Designing a nanobody against a bacterial transcriptional regulator

The target is the C-terminal region of a bacterial transcriptional regulatory protein. Its site combines an N-terminal strand, neighboring helices and loops toward the far end of the chain.

Target sequence: MQGNPVELTPTEYKLLELFLTHPGQVLSRLQLIEKVQGYAFEGYERTVDSHIKNLRKKLGDSYGEPRYIKTVYGVGYKLAGDSCG

Starting nanobody: QVQLVESGGGLVQAGGSLRLSCAASGSISSILAMGWYRQAPGKQRELVATIFVLGNTVYADSVKGRFTISRDNAKNTVYLQMNSLKPEDTAVYYCRHEDLDGLILIHYWGQGTQVTVSS

Computed backbone of the complex, before any changes:
């Protein structure tokens, strides 16, 4: 195999899918929890940060810049880039 | 498995244009992103441009307005149109491909194509 395979957890997969299907949309931590798990509990917000951290690492953000997922300070996370059509 | 075949590099004078192509072939699953990175001698590899599955794009600040990434989904091919080239654009350009097969995320790199911009 010439590629570098990395296995995603089911939660990481759902987060990635959510970002890829909502380009340009900033999703709050609570929105991410609700969409991924179907409910939102106070306290799960740190768990989302951990999942995002792990997902970023698996996407190859090893060159020091988040190329897929951006943090929007005080708001949440979004897929990087601009939707220009 | 996927094979990436790069083409279009070469030598060009400053102000000129080049178009890079990267065709993906083989057992292609769900393409999430395709893009280009570059590495000049003595420097770290850096992002040039990425296009995601629904078409949004990311560009390095140094190439915005001069480079355009595009794709042909029918051919699984990504292009980089490079206009107004500068000597600072001299580097080996690498195609990168992100595929998803079930829960397996697979990162592919091309072998690189040299772009040299003379002053």
């Amino acid at each position: 195999m010439q590629g570098n395979p990395v296995e995603l957890t089911p939660t990481e997969y759902k987060l990635l899918e959510l970002f890829l299907t909502h380009p340009g949309q900033v999703l709050s931590r609570l929105q991410l929890i609700e969409k991924v798990q179907g409910y939102a509990f106070e306290g799960y917000e740190r768990t989302v940060d951990s999942h995002i951290k792990n997902l970023r690492k698996k996407l190859g953000d090893s060159y020091g810049e988040p190329r897929y997922i951006k943090t929007v300070y005080g708001v949440g996370y979004k897929l990087a880039g601009d939707s220009c059509g | 498995q996927v094979q990436l075949v790069e083409s279009g590099g070469g030598l060009v004078q400053a102000g000129g244009s080049l178009r890079l192509s990267c065709a993906a072939s083989g057992s292609i699953s769900s393409i999430l992103a395709m893009g280009w990175y570059r590495q000049a001698p003595g420097k770290q590899r850096e992002l040039v441009a990425t296009i995601f599955v629904l078409g949004n794009t990311v560009y390095a600040d140094s190439v915005k307005g001069r480079f355009t990434i595009s794709r042909d989904n029918a051919k699984n091919t990504v292009y980089l149109q490079m206009n107004s080239l500068k000597p600072e654009d001299t580097a080996v350009y690498y195609c990168r491909h992100e595929d998803l097969d079930g829960l397996i995320l697979i990162h592919y790199w091309g072998q690189g194509t040299q772009v040299t911009v003379s002053s």

Numbering is sequential along each chain, not by an antibody scheme. Every structure and outcome here is a computed prediction, not a laboratory measurement.

At the start, binder CDR3 residues L103, L105 and H107 form backbone hydrogen bonds with target L8, V6 and N4, respectively. In CDR1, L32 lies against target helix residues L16 and L20, while CDR2 reaches target L20, P23, Y68 and the stretch from L79 to S83. Swaps always refer to the binder, and each variant is built on, and compared with, the best design so far.

1. Set against the starting design, the I106T variant is predicted to bind better. In CDR3, isoleucine touches target G3 and P5; threonine keeps both and adds N4, though binder L105 loses target L59. Threonine retains the branched shape that suits strands, and its hydroxyl plausibly fits these partly polar surroundings better. The swap is carried forward.

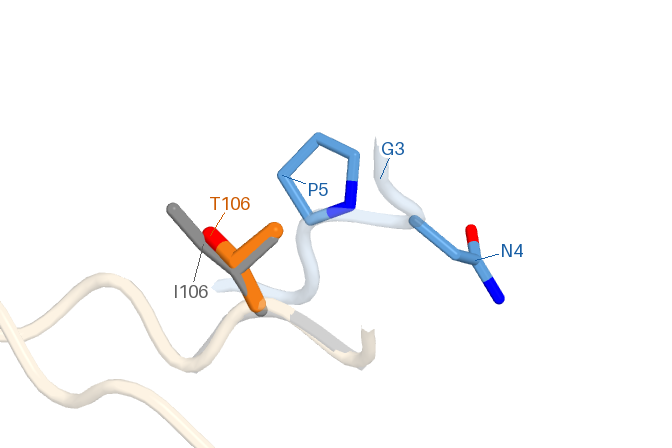
I106T beside target G3, N4 and P5, with the old side chain gray, the new one orange and target residues blue. Each close-up shows one of several predicted models, with close polar atoms joined by dashes; some don't hold up in repeat predictions, and the text doesn't count them.

2. Modelled with the target, E98Y/L103T/H107P appears to be a weaker binder. In CDR3, Y98 trades a hydrogen bond to target Y68 for one to the L59 backbone, and T103 bonds to target E7 but leaves P10. P107 loses histidine's bonds to target N4 and K58, pairing with G3 instead. Proline lacks a backbone NH and may disturb strand pairing, although its effect is not isolated.

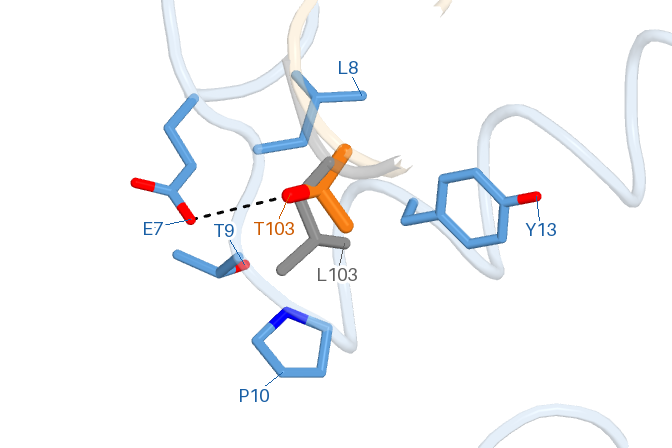
L103T near target E7, L8, P10 and Y13.

3. With L103P/T106D/Y108H in the sequence, predicted affinity falls sharply. The original CDR3 residues meet target L8, P10, Y13 and Q2 through P5, but the variant cannot be placed reliably, so its contacts are unknown. Proline and aspartate both favor strands poorly, which might undermine the pairing.

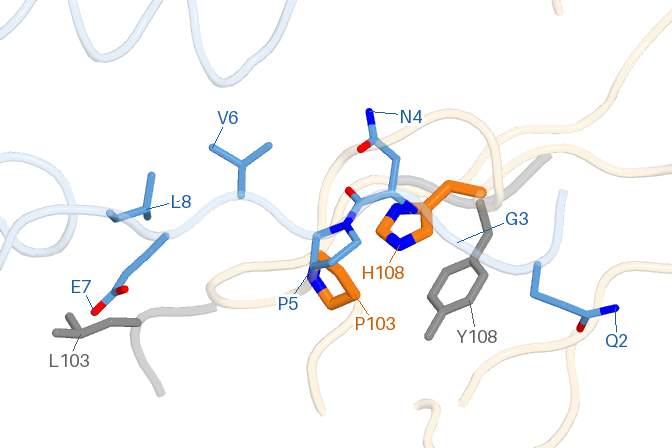
L103P and Y108H laid onto the earlier design's pose, along target Q2 through L8.

4. L32I/L103I leaves the modelled interaction about the same. Like leucine, I32 rests against target L16 and L20. I103 keeps the backbone bond to target L8 and the Y13 contact, exchanging P10 for contacts with E7 and L8. Both positions seem to accept either hydrophobic shape, and the best design stands.

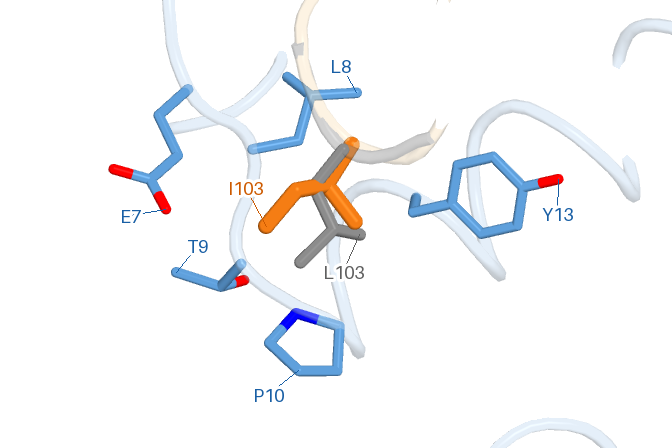
L103I beside target E7, L8, P10 and Y13.

5. The L54I variant is indistinguishable from the best design so far in predicted binding. This CDR2 residue keeps target P23 and moves from T21 to L20 and L79, while binder V53 loses L20 and binder N56 shifts from P23 to L79. The contacts seem merely redistributed, and the swap is not kept.

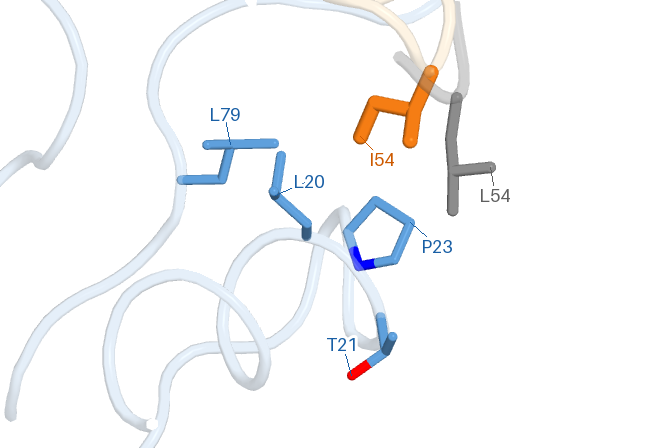
L54I among target L20, T21, P23 and L79.

6. In the computed complex, L32I/V58L looks like a stronger binder. I32 still meets target L16 and L20. In CDR2, L58 keeps valine's contacts with target A80 and G81 and also reaches Y68, while binder Q1 gains a bond to the target G3 backbone. Leucine's extra reach is the likely benefit, though V58L is not tested alone. Both swaps are carried forward.

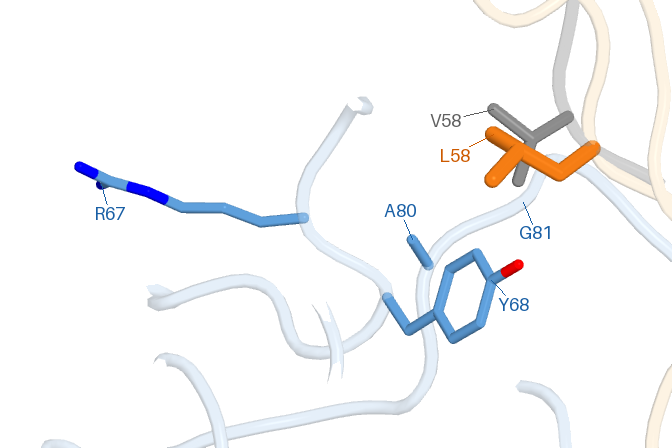
V58L beside target R67, Y68, A80 and G81.

7. With S30G/H107T, expected affinity is essentially unchanged. Position 30 in CDR1 makes no lasting contact either way. T107 keeps the backbone bond to target N4 but gives up histidine's bond to the K58 backbone and its contacts with N4 and L59. The histidine ring thus seems dispensable, but neither swap is kept.

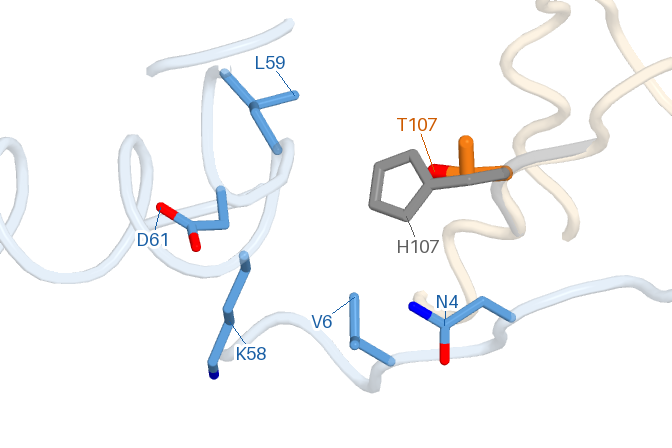
H107T near target N4, V6, K58 and L59.

8. M34E/D101L/H107T makes little difference to the predicted interaction. Positions 34 in CDR1 and 101 in CDR3 stay clear of the target before and after, and T107 again holds only the backbone bond to target N4. Binder framework residue Y37 gains a hydrogen bond to target R67 without evident benefit. The best design stands.

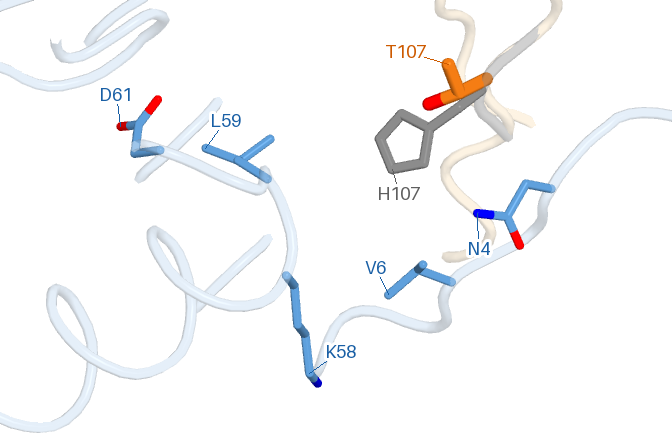
H107T with target N4, K58, L59 and D61.

9. Compared with the best design so far, E98L/D101L/H107T is predicted to bind more strongly. L98 loses glutamate's hydrogen bond to target Y68 but still lies against that residue, which now also touches binder L47 and bonds to binder R96. L101 and T107 behave as in variant 8. That comparison points to E98L, perhaps because leucine covers an aromatic ring without burying a charge, though M34E also differs between the two. All three swaps are carried forward.

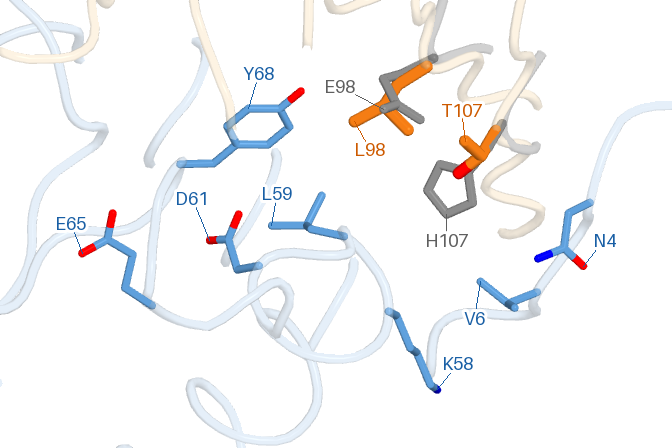
H107T and E98L near target N4, K58, L59 and Y68.

10. The G102Y/I104S/L105I variant appears to bind more weakly in the model. Within CDR3, position 102 only grazes target Y13 as either residue, and I105 keeps leucine's contacts with target V6, L8, K58 and L59. S104 merely brushes the strand where isoleucine rested on target E7, and binder L98 loses target Y68. Lost packing may explain the decline, but the swaps cannot be separated.

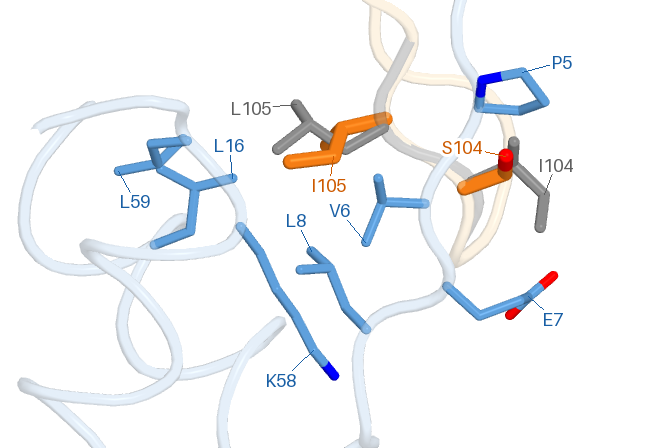
L105I and I104S near target P5 through L8, K58 and L59.

11. Once V53I/L100F is introduced, predicted affinity is much lower. In CDR2, I53 touches target L20 as valine does. In CDR3, F100 keeps target Y13 and adds L8, while binder L105 loses target K58. These contacts do not explain so large a drop; crowding by either larger side chain is a possibility.

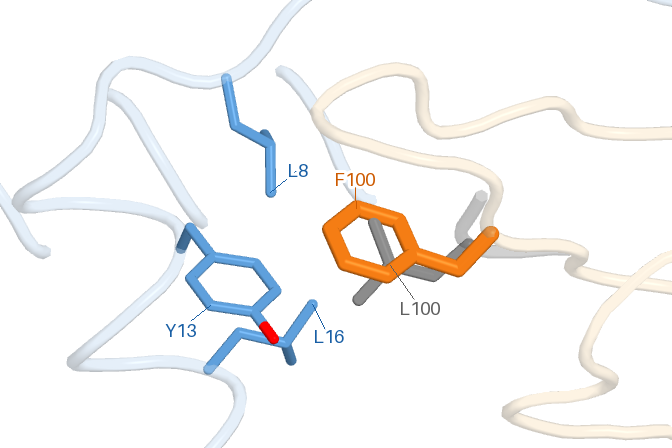
L100F beside target L8, Y13 and L16.

12. S29D/D99R/T107S leaves computed binding much as it is. Positions 29 in CDR1 and 99 in CDR3 form no persistent contact, despite their changes in charge. S107 preserves threonine's backbone bond to target N4, again suggesting that the main chain does the work there. Nothing is carried forward.

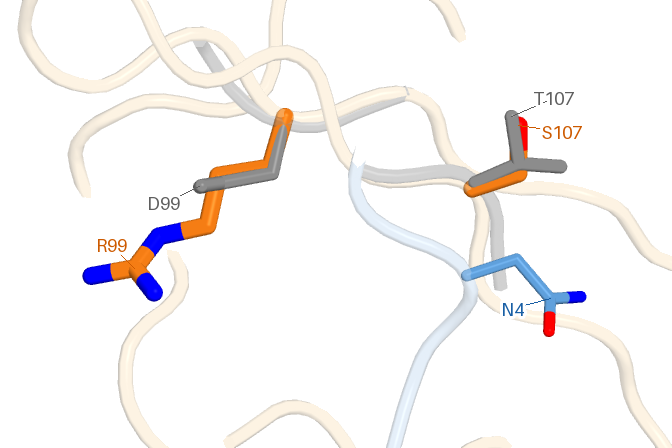
T107S and D99R, with target N4.

13. The I28L/D99K variant is predicted to match the best design so far. Neither CDR1 position 28 nor CDR3 position 99 engages the target before or after, so the new positive charge apparently finds no partner. The swaps are not kept.

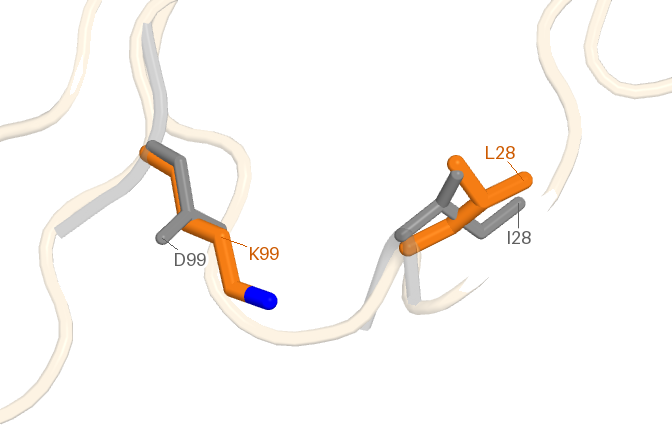
I28L and D99K, with no target residue close enough to draw.

14. Modelled in the complex, I28L/V53L seems no different as a binder. Position 28 remains out of contact, and L53 only skims target L20, which valine meets more fully. That loosening appears tolerable, but the best design stands.

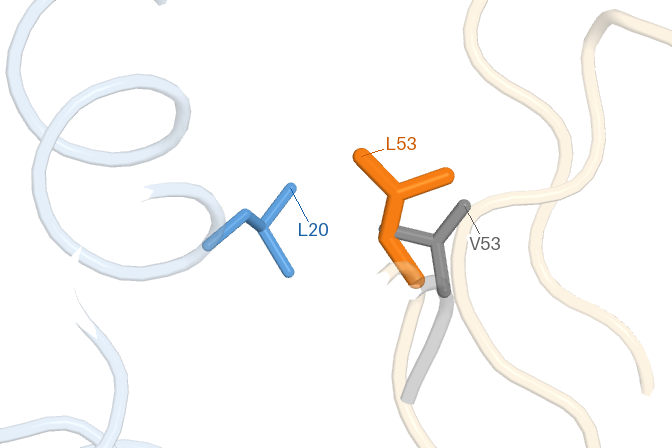
V53L beside target L20.

15. With S29D alone, expected affinity holds steady. Neither serine nor aspartate settles against the target, so this CDR1 position probably faces solvent. The swap is not kept.

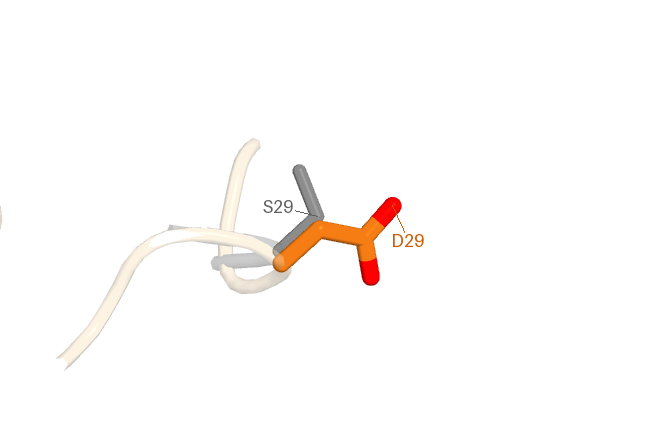
S29D, with no target residue near enough to show.

16. S30G/M34E has no clear effect on the predicted interaction. Both CDR1 positions remain off the interface. Binder L98 loses target Y68 and binder L105 loses target K58, a reminder that individual contacts can vanish without changing the outcome. The best design stands.

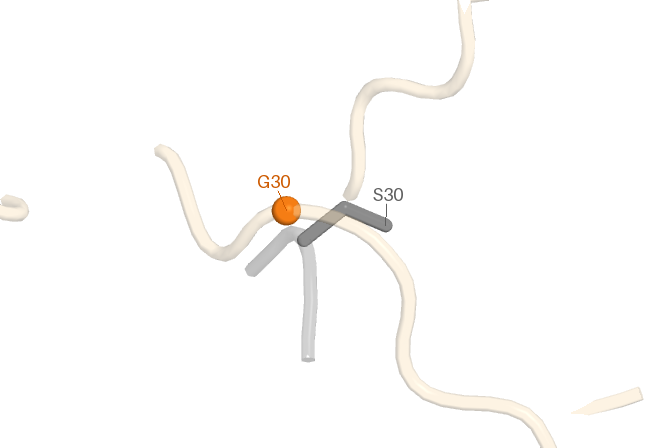
S30G, with no target residue within drawing range.

17. Against the best design so far, L58A/L100Y is predicted to bind less well. A58 keeps target A80 and finds P66 but loses Y68 and G81. Y100 touches target Y13 as leucine does, while binder L105 loses target V6 and L59. Either the shorter side chain at 58 or the aromatic ring at 100 could be responsible.

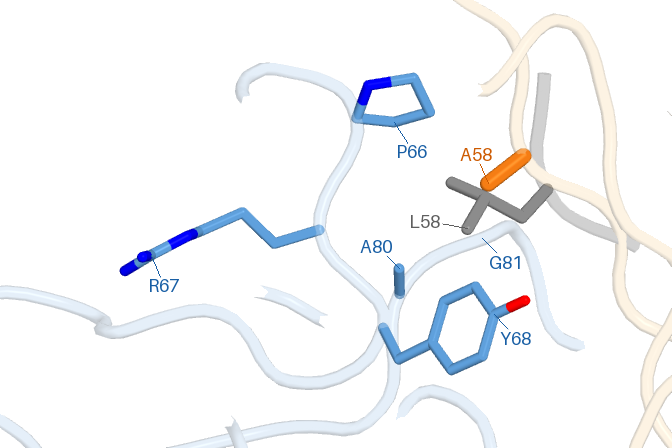
L58A near target P66, Y68, A80 and G81.

18. The T57M/L103Y variant appears to be an equivalent binder in the model. In CDR2, M57 retains the backbone bond to target D82 and adds a contact with G85. Y103 retains the bond to target L8 and the Y13 contact, adding P10. The preserved backbone bonds seem to matter more than the extra bulk, and neither swap is kept.

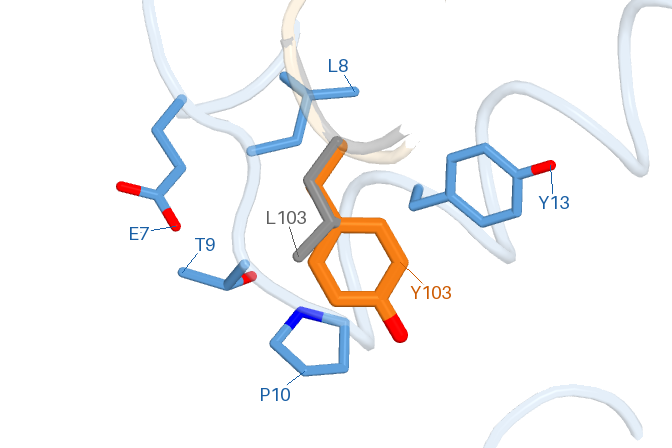
L103Y near target L8, P10 and Y13.

19. With I32S/N56H/L58S in place, predicted affinity is lower. S32 gives up target L16 and L20, and S58 loses target Y68 and G81, keeping only A80. In CDR2, H56 keeps target P23 and adds L79, G81 and a bond to the A80 backbone, but binder T57 loses its bond to target D82. Trading two hydrophobic side chains for serines probably outweighs the gains.

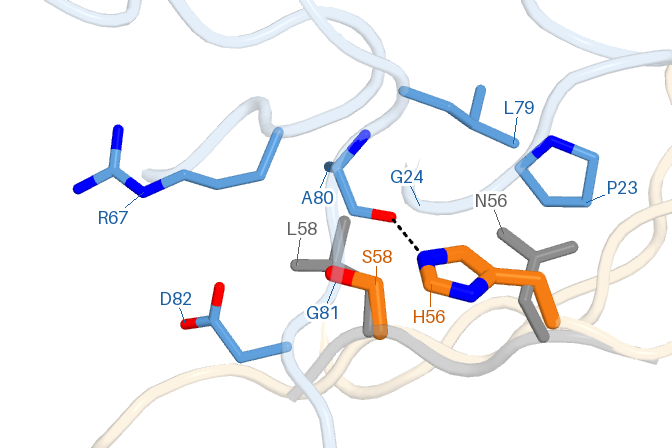
N56H and L58S near target P23 and L79 through D82.

The best design overall is variant 9, which carries L32I/V58L/E98L/D101L/I106T/H107T. It is predicted to bind far better than the start, with a confidently modelled interface.

Final nanobody: QVQLVESGGGLVQAGGSLRLSCAASGSISSIIAMGWYRQAPGKQRELVATIFVLGNTLYADSVKGRFTISRDNAKNTVYLQMNSLKPEDTAVYYCRHLDLLGLILTTYWGQGTQVTVSS

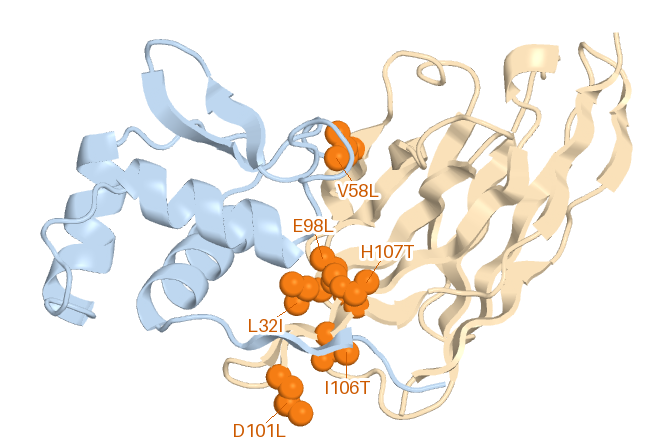
The final complex, with the target pale blue, the binder pale orange and side chains that differ from the start as orange spheres.

What does this target want from a binder? The predictions favor a CDR3 strand whose positions 103, 105 and 107 pair with the backbone of target L8, V6 and N4. Position 103 accepts leucine, isoleucine or tyrosine, and 107 can be as small as serine. Leucine at 105 fills the space among target V6, L8, K58 and L59, with isoleucine beside it at 104. Threonine over isoleucine at 106 is the only gain shown by a single swap.

The predictions also favor hydrophobic cover for target Y68, from binder L47, F52, L58 and L98, with hydrogen bonds from binder Y37 and R96. Aliphatic side chains suit the helices: leucine or isoleucine at 32 against target L16 and L20, valine at 53 against L20, and leucine at 100 against Y13. Binder positions 28, 29, 30, 34, 99 and 101 make no lasting contact and seem to offer little.

The changes to avoid are proline in the pairing strand, an aromatic ring at 100, and small side chains at 32, 58 or 104. Each appears only alongside other swaps in variants predicted to bind more weakly, so these cautions remain inferences.